Mutating a minibinder against a Rickettsiales hexapeptide transferase

The target is a hexapeptide transferase family protein from Rickettsiales, possibly just one domain of it. The site takes in strands and loops near its N-terminus, along with its C-terminal residue.

Target sequence: MHILPKSSSLIGDVEIGSNSSIWFNTVLRGDVESIKIGNNTNVQDGSVIYTSRFNRPVEIGETIGHLSLIHACTIHNNAFIGMSATIMDYAVIEEHAFIAAGSLIPPKKIIKSQELWMGSPAKFVRYLTDQDLEYMQDNVRNYVELANVYKILV

Starting 68-residue binder: SLEPIELDGGIERLPRGPLVLLVFRFRHNGEPRDGVADLPASEASEAAVLARVRQFARRRPLRVVNRN

Folding the sequences together gives this model.
């Protein structure tokens, strides 16, 4: 289940898993390689996802915070991308990684599972706690609920 | 990869100015997923719509399994 607001721009091929949502003023460009949005994934307002011919189809999950730039990179399931983050070409964000708001992940950087990174350029801060993982899951649940509300109205 | 893409219902058309978005539900490894593909609004004949969905499916055959 998903939301496709008129203010979102989807170009090319986009695949969207269950309970996922595409929010206002987003741009998803799957016209070179396809974009695969996972299950329970929210692509929040103003975010831009771009693939390039040097990338394979990329699976994106779970939280892409407001105004994020996802540029020619790979974001694995259960990752959390904080608002206004920039993820640069060929970076890999592993499962359960957490990128703090406003962070810049340089090209080709690999952010390992359950690591918290922050800053511009981002640095490793610490490993995630169970409380951090719960926060990430709560965010996903909240967006699944919001998507169901707006699906009824639109 | 050579197996038919199974459409669960029809293909919905959402106007987006010079483009139309084709929205359809399909199954991948038994899981329901949504596909979205764009097409110029001026070229959105039924044949062109089906051809575009086949391109999305990487030319796998289409089969409608549920009609609601």
């Amino acid at each position: 289940m998903h939301i496709l607001p008129k203010s979102s721009s989807l170009i090319g091929d986009v695949e969207i898993g269950s309970n996922s949502s595409i929010w206002f003023n987003t741009v998803l460009r799957g016209d070179v390689e396809s974009i695969k949005i996972g299950n329970n994934t929210n692509v929040q307002d103003g975010s831009v996802i771009y693939t390039s011919r040097f990338n394979r189809p990329v699976e994106i999950g779970e939280t892409i915070g407001h105004l994020s730039l996802i540029h020619a990179c790979t974001i694995h399931n259960n990752a959390f991308i904080g608002m206004s983050a920039t993820i640069m070409d060929y970076a890999v964000i592993e499962e359960h990684a957490f990128i703090a708001a406003g962070s810049l992940i340089p090209p080709k950087k690999i952010i390992k599972s359950q690591e918290l990174w922050m800053g511009s350029p981002a640095k490793f801060v610490r490993y995630l706690t169970d409380q951090d993982l719960e926060y990430m899951q709560d965010n996903v649940r909240n967006y699944v609920e919001l998507a169901n509300v707006y699906k009824i109205l639109v | 990869s050579l197996e038919p893409i199974e459409l669960d219902g029809g293909i919905e058309r959402l106007p987006r100015g010079p483009l139309v978005l084709l929205v359809f539900r399909f199954r991948h490894n038994g899981e329901p997923r949504d596909g979205v593909a764009d097409l110029p609004a001026s070229e959105a004949s039924e044949a062109a719509v089906l051809a575009r969905v086949r391109q999305f499916a990487r030319r796998r055959p289409l089969r409608v399994v549920n009609r609601n």

All structures and outcomes here are a model's predictions, unverified by experiment. Each mutant is compared with the parent, the best design so far, which carries forward unless replaced. Mutations always refer to the binder.

1. Problem: What does R33N/V36T/D38K, in strand 4, do? Solution: The mutant is expected to be a much weaker binder. In the parent, Arg33 forms a salt bridge with target Glu15, Val36 rests against target Leu10, and Asp38 hydrogen-bonds to the backbone of target Gly12. The mutant has no reliable placement, and any of these changes could be responsible.

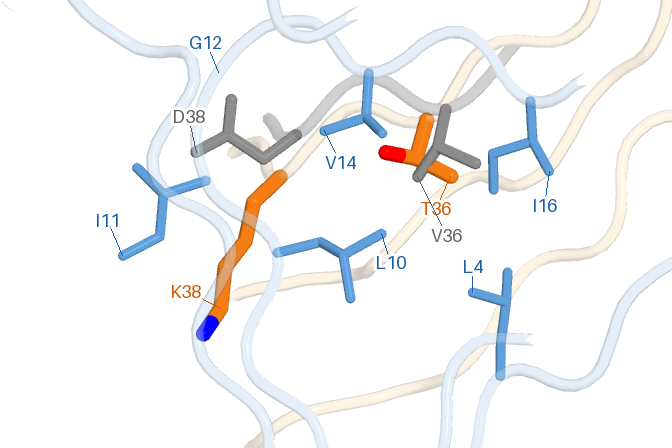
V36T/D38K overlaid on the parent's pose near target Leu10, Ile11 and Gly12, with old side chains gray, new ones orange and target residues blue. In every panel, a dashed line is a polar contact in that particular model; the text counts only contacts that most of the models share.

2. Problem: How does P32E/D34Y/D38T, on the same strand, fare? Solution: Predicted binding is about unchanged, so the parent stays. Glu32 and Tyr34 keep the backbone hydrogen bonds to target Ser18 and Ile16, and Tyr34 adds contact with target Ile3 and Val154. Thr38 still bonds to target Gly12 but gives up Ile11. Gains and losses may cancel.

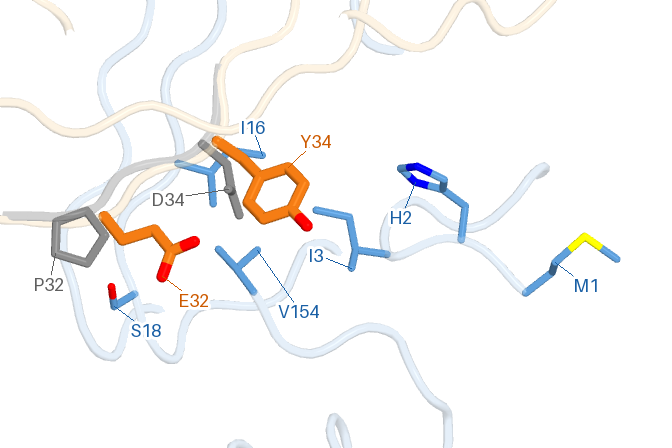
D34Y/P32E with target Ile3, Ile16, Ser18 and Val154.

3. Problem: What about V23I/V36K, in strands 3 and 4? Solution: This mutant is predicted to bind far more weakly. The model cannot place it with confidence. Val23 only grazes target Leu4, whereas Val36 pairs its backbone with target Val14 and meets Leu10, hydrophobic surroundings that probably suit a charged lysine poorly.

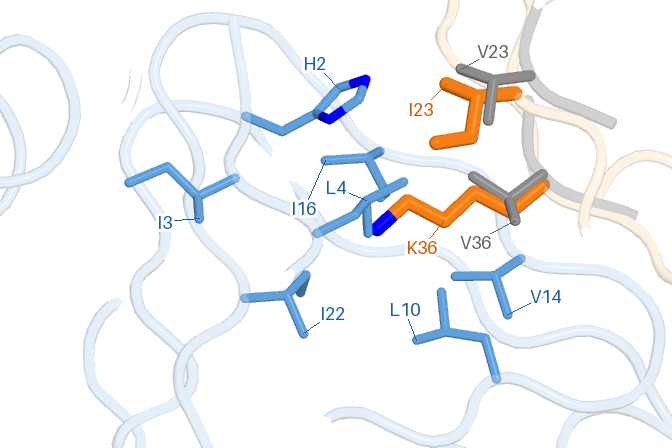
V36K/V23I overlaid on the parent's pose near target Leu4, Leu10 and Val14.

4. Problem: What comes of P32F/D38E/R52M? Solution: A much weaker binder is expected. Methionine cannot reproduce the salt bridge from Arg52, in the helix, to target Asp13, and glutamate may be too long for Asp38's bond to target Gly12. Without a dependable pose, these remain guesses.

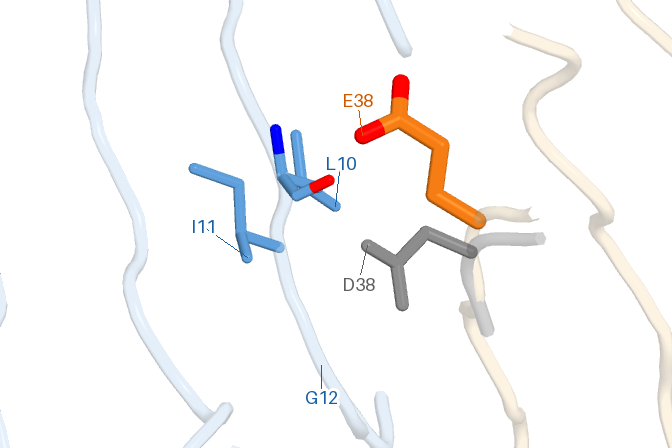
D38E overlaid on the parent's pose beside target Leu10, Ile11 and Gly12.

5. Problem: How does P32E/A37Q compare with the parent? Solution: It is predicted to bind more weakly. Glu32 keeps the backbone bond to target Ser18, and Gln37 reaches target Asp13, but binder Arg52 loses its hold on both Gly12 and Asp13. That loss may outweigh the contacts gained elsewhere.

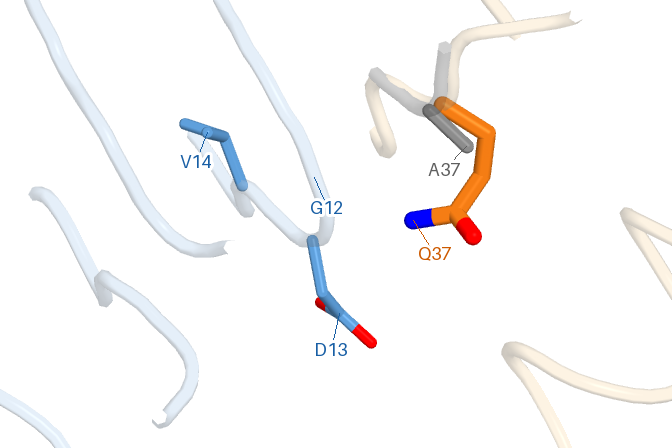
A37Q with target Gly12, Asp13 and Val14.

6. Problem: What is the effect of R16E/D34K/R52Y? Solution: The expected result is far weaker binding. No convincing complex emerges. The mutant gives up Arg16, which bonds to the backbone of target Leu4, and Arg52 with its salt bridge. Lys34 also brings a positive charge near hydrophobic target residues, so blame cannot be assigned.

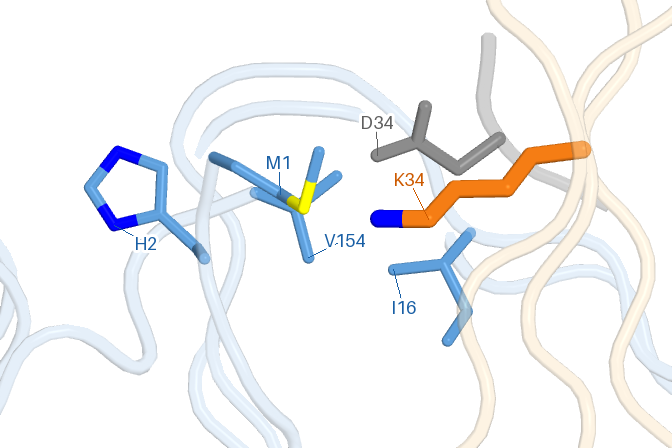
D34K with target Met1, His2, Ile16 and Val154.

7. Problem: And H28R/D34W, in strands 3 and 4? Solution: This mutant is expected to be a stronger binder and becomes the parent. His28 has no lasting target contact, while Arg28 forms a salt bridge with target Glu15. Trp34 keeps the backbone pairing with target Ile16 and lies against Ile3 and Val154, a natural setting for a large ring. Binder Glu31 also gains a hydrogen bond to target Asn39. Either mutation could drive the gain.

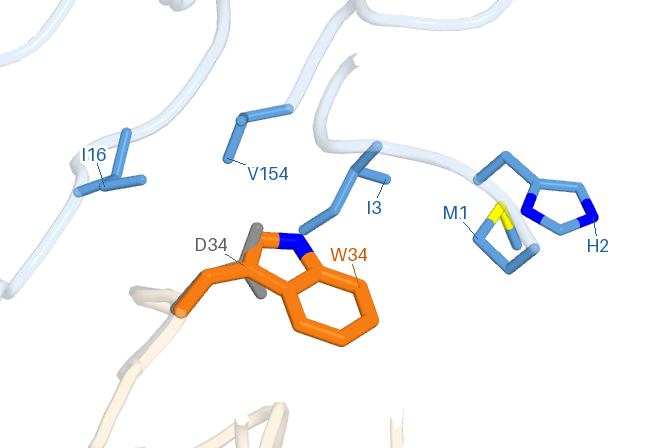
D34W with target Ile3, Ile16 and Val154.

8. Problem: What happens with L21E/R28H/D38E? Solution: It is predicted to bind much more weakly. Its position on the target is uncertain. A charge replaces Leu21, which touches hydrophobic target Leu10, the arginine paired with target Glu15 is gone, and the side chain beside target Gly12 is lengthened. All are plausible costs.

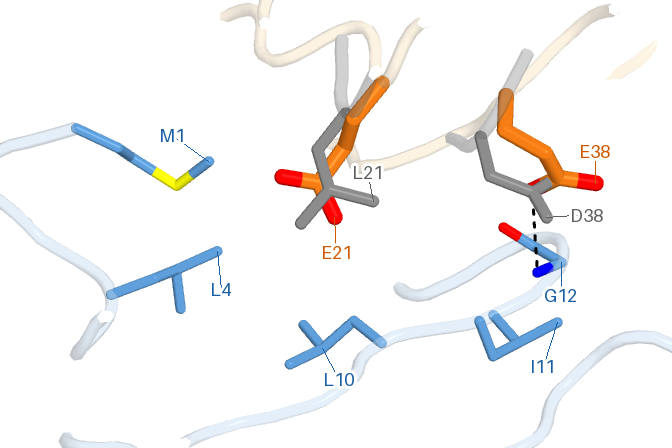
D38E/L21E with target Leu10, Ile11 and Gly12.

9. Problem: Where does R16E/W34Y/D38V lead? Solution: To a far weaker binder, by prediction. The model finds no trustworthy arrangement. Glutamate cannot donate Arg16's hydrogen bond, now to the backbone of target Pro5, and valine lacks Asp38's polar group. These seem likelier causes than exchanging one aromatic ring for another.

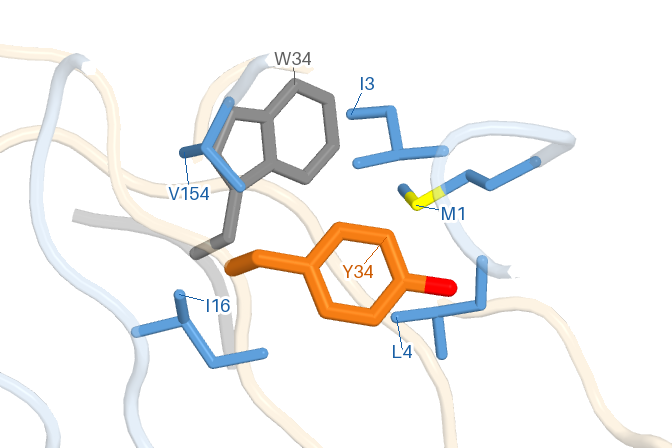
W34Y with target Ile3, Ile16 and Val154.

10. Problem: What do the charge reversals E12K/E31K do? Solution: The mutant is expected to be a weaker binder. Lys12 makes fuller contact with target Met1 than Glu12 does, but Lys31 loses Glu31's hydrogen bond to target Asn39. The lost bond may matter more.

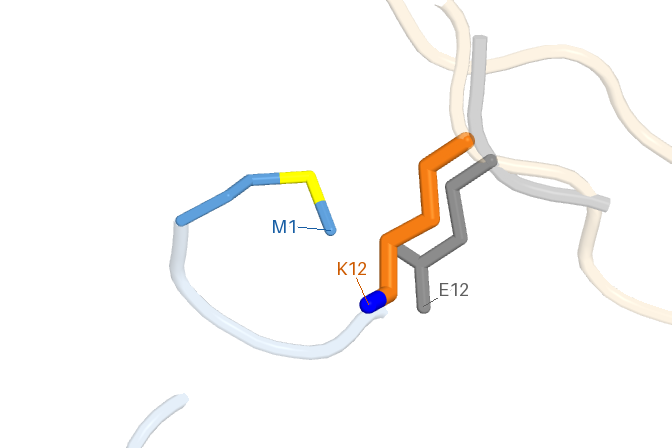
E12K beside target Met1.

11. Problem: How does strand 3 respond to L21F/F26Y? Solution: Binding is predicted to be much weaker. In the parent, Leu21 meets target Leu10 and Phe26 lies along target Glu15. Both replacements are bulkier, so crowding is possible, but the modelled complex is too uncertain to show it.

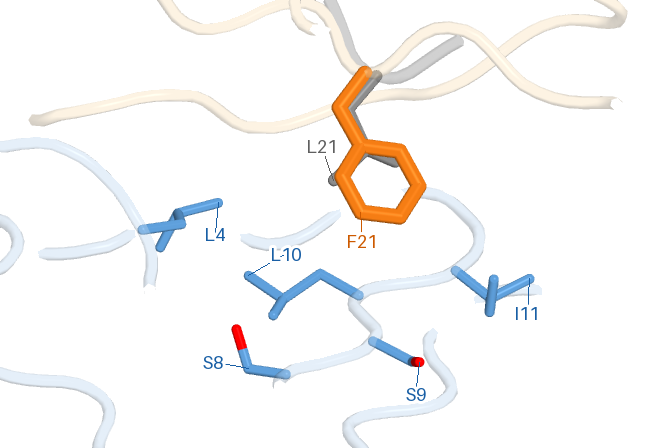
L21F with target Ser9, Leu10 and Ile11.

12. Problem: What follows from L21F/R28Y/W34V? Solution: This mutant is predicted to bind more weakly. Phe21 touches target Ile11 instead of Leu10, and Tyr28 drops the salt bridge to target Glu15. Val34 still reaches target Ile3 and Val154. Binder Glu31 and Arg52 lose hydrogen bonds, and Arg33 sits near the like charge of target Lys36, so the cost looks widely spread.

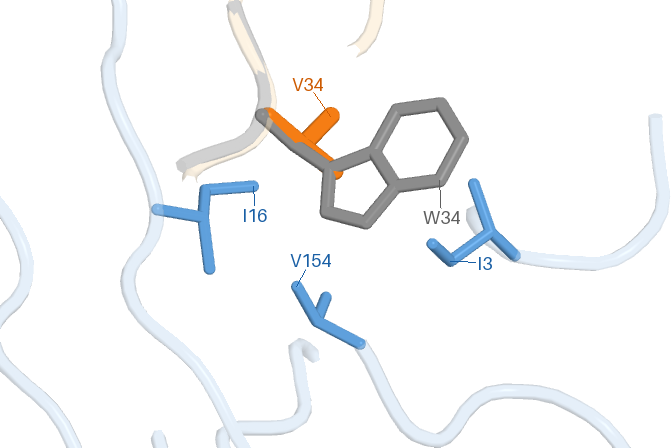
W34V with target Ile3, Ile16 and Val154.

13. Problem: What about A37L/S42A/P61G, in strand 4 and the loops? Solution: It is predicted to bind more tightly and becomes the parent. Leu37 rests against target Asp13, which Ala37 only brushes, while positions 42 and 61 stay clear of the target. Binder Arg59 now forms a salt bridge with Asp13, and Arg60 with Asp13 and Glu15. Arg28 and Arg52 lose their bridges, and Leu21 leaves target Leu10. Glycine may free the helix end to approach these acids, though no mutant tests it alone.

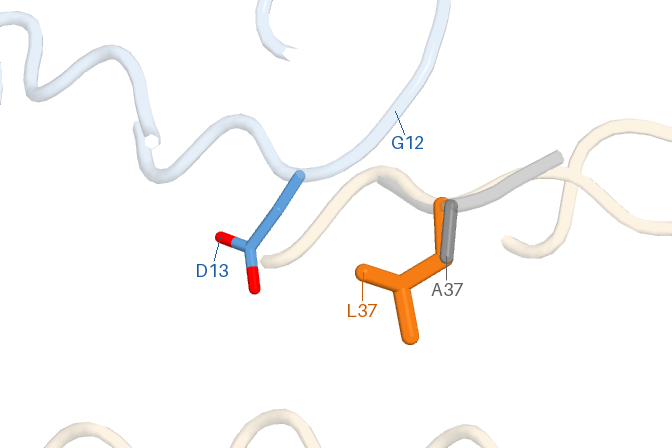
A37L with target Gly12 and Asp13.

14. Problem: How does P32S/D38Y/R52T fare? Solution: A much weaker binder is predicted. Ser32 keeps the backbone bond to target Ser18. Tyr38 touches target Ile11 and Gly12 without Asp38's hydrogen bond, and Thr52 falls out of contact. Neither position now bonds to the Gly12 backbone, which probably explains the drop.

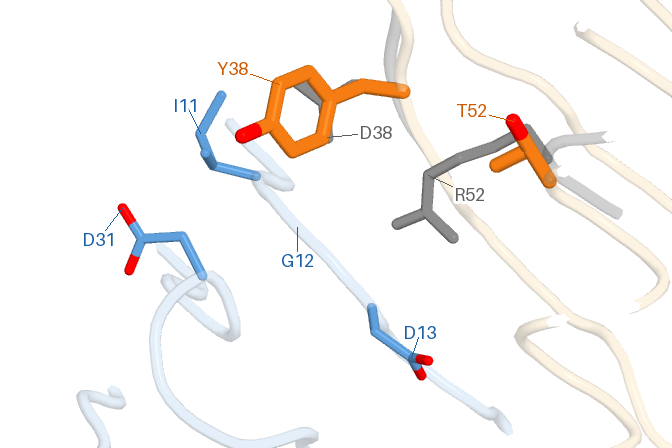
D38Y/R52T with target Ile11, Gly12 and Asp13.

15. Problem: What does R13I/L19R/W34Y do? Solution: The mutant is expected to be a stronger binder and takes over as parent. By this stage Trp34 lies against target Ile16, whereas Tyr34 reaches Ile3 and Val154 while keeping the backbone pairing. That fit may help, but Tyr34 also appears in mutants 2 and 9 without a gain. Positions 13 and 19 make no steady target contact, so any contribution from them is unexplained.

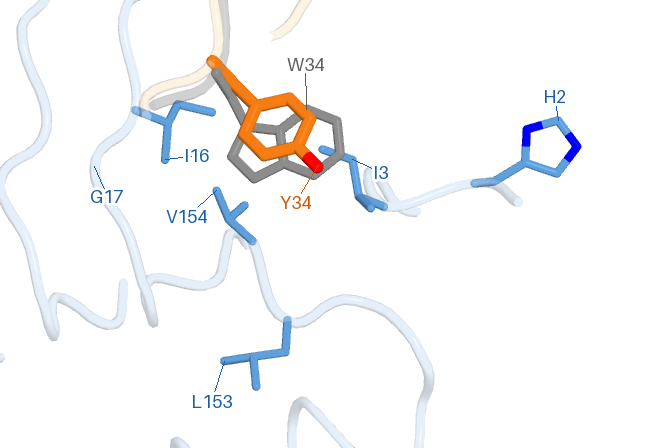
W34Y with target Ile3, Ile16 and Val154.

16. Problem: What is the effect of V23P/F26W/D38A? Solution: It is predicted to bind far more weakly. No binding mode is well supported. Proline can disrupt strand 3, tryptophan adds bulk where Phe26 meets target Glu15, and alanine lacks the polar side chain that Asp38 offers target Gly12.

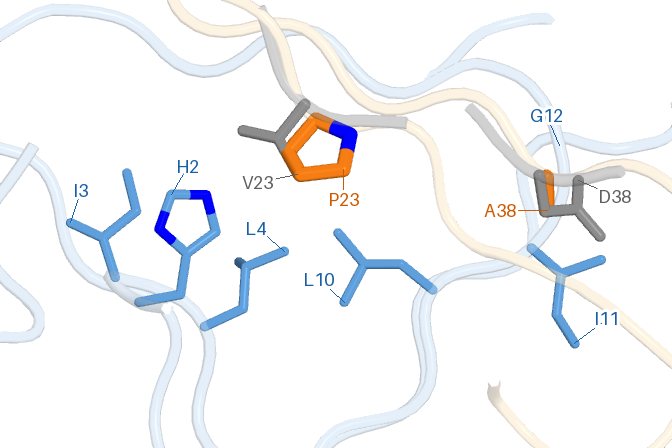
D38A/V23P with target Leu4, Ile11 and Gly12.

17. Problem: How does E3D/L37V/N66E compare? Solution: Binding is expected to be about the same, and the parent stays. Val37 touches target Asp13 as Leu37 does, suggesting that either branched side chain serves. Positions 3 and 66 remain off the interface, and binder Val23 gains contact with target Ile3 to no clear benefit.

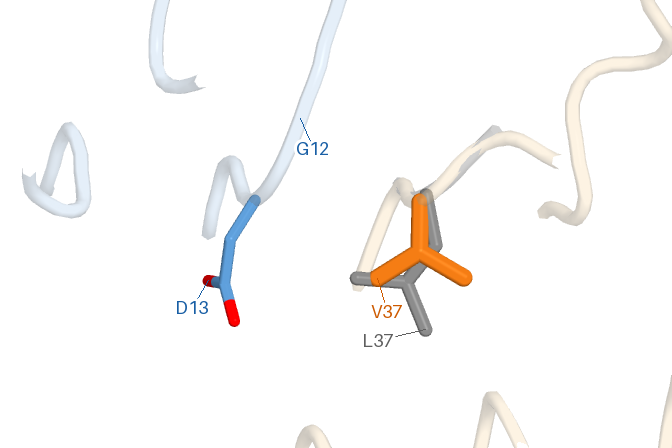
L37V with target Gly12 and Asp13.

The best design is mutant 15, which is predicted to bind far more tightly than the start and has a confidently modelled interface. It carries R13I/L19R/H28R/D34Y/A37L/S42A/P61G.

Final sequence: SLEPIELDGGIEILPRGPRVLLVFRFRRNGEPRYGVLDLPAAEASEAAVLARVRQFARRRGLRVVNRN

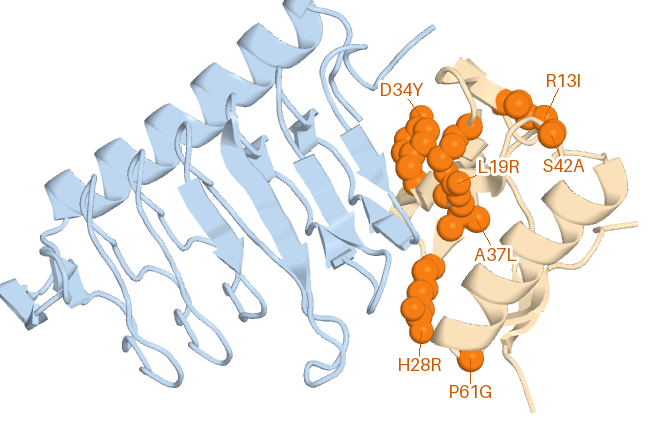
The final complex, with the target pale blue, the binder pale orange and side chains that differ from the start as orange spheres.

So what does this target want? The predictions favor a binder strand that pairs its backbone with target Val14 and Ile16. Along it, they favor an aromatic residue at 34 for target Ile3 and Val154, valine at 36 for target Leu4 and Leu10, and leucine or valine at 37. The target's acids, Asp13, Glu15 and Glu33, are met by binder Arg33, Arg59 and Arg60, with Phe26 and Phe56 lying alongside Glu15. Hydrogen bonds complete the interface, from binder Glu31 to target Asn39 and from binder Asp38 and Arg52 to the Gly12 backbone.

The predictions argue against replacing Arg52 or Arg16, putting polar residues at 36, or enlarging Leu21 and Phe26. Position 38 seems to need a short hydrogen-bonding side chain, since threonine is the only replacement found in a mutant that holds level. Every mutant combines several changes, so these preferences are inferences.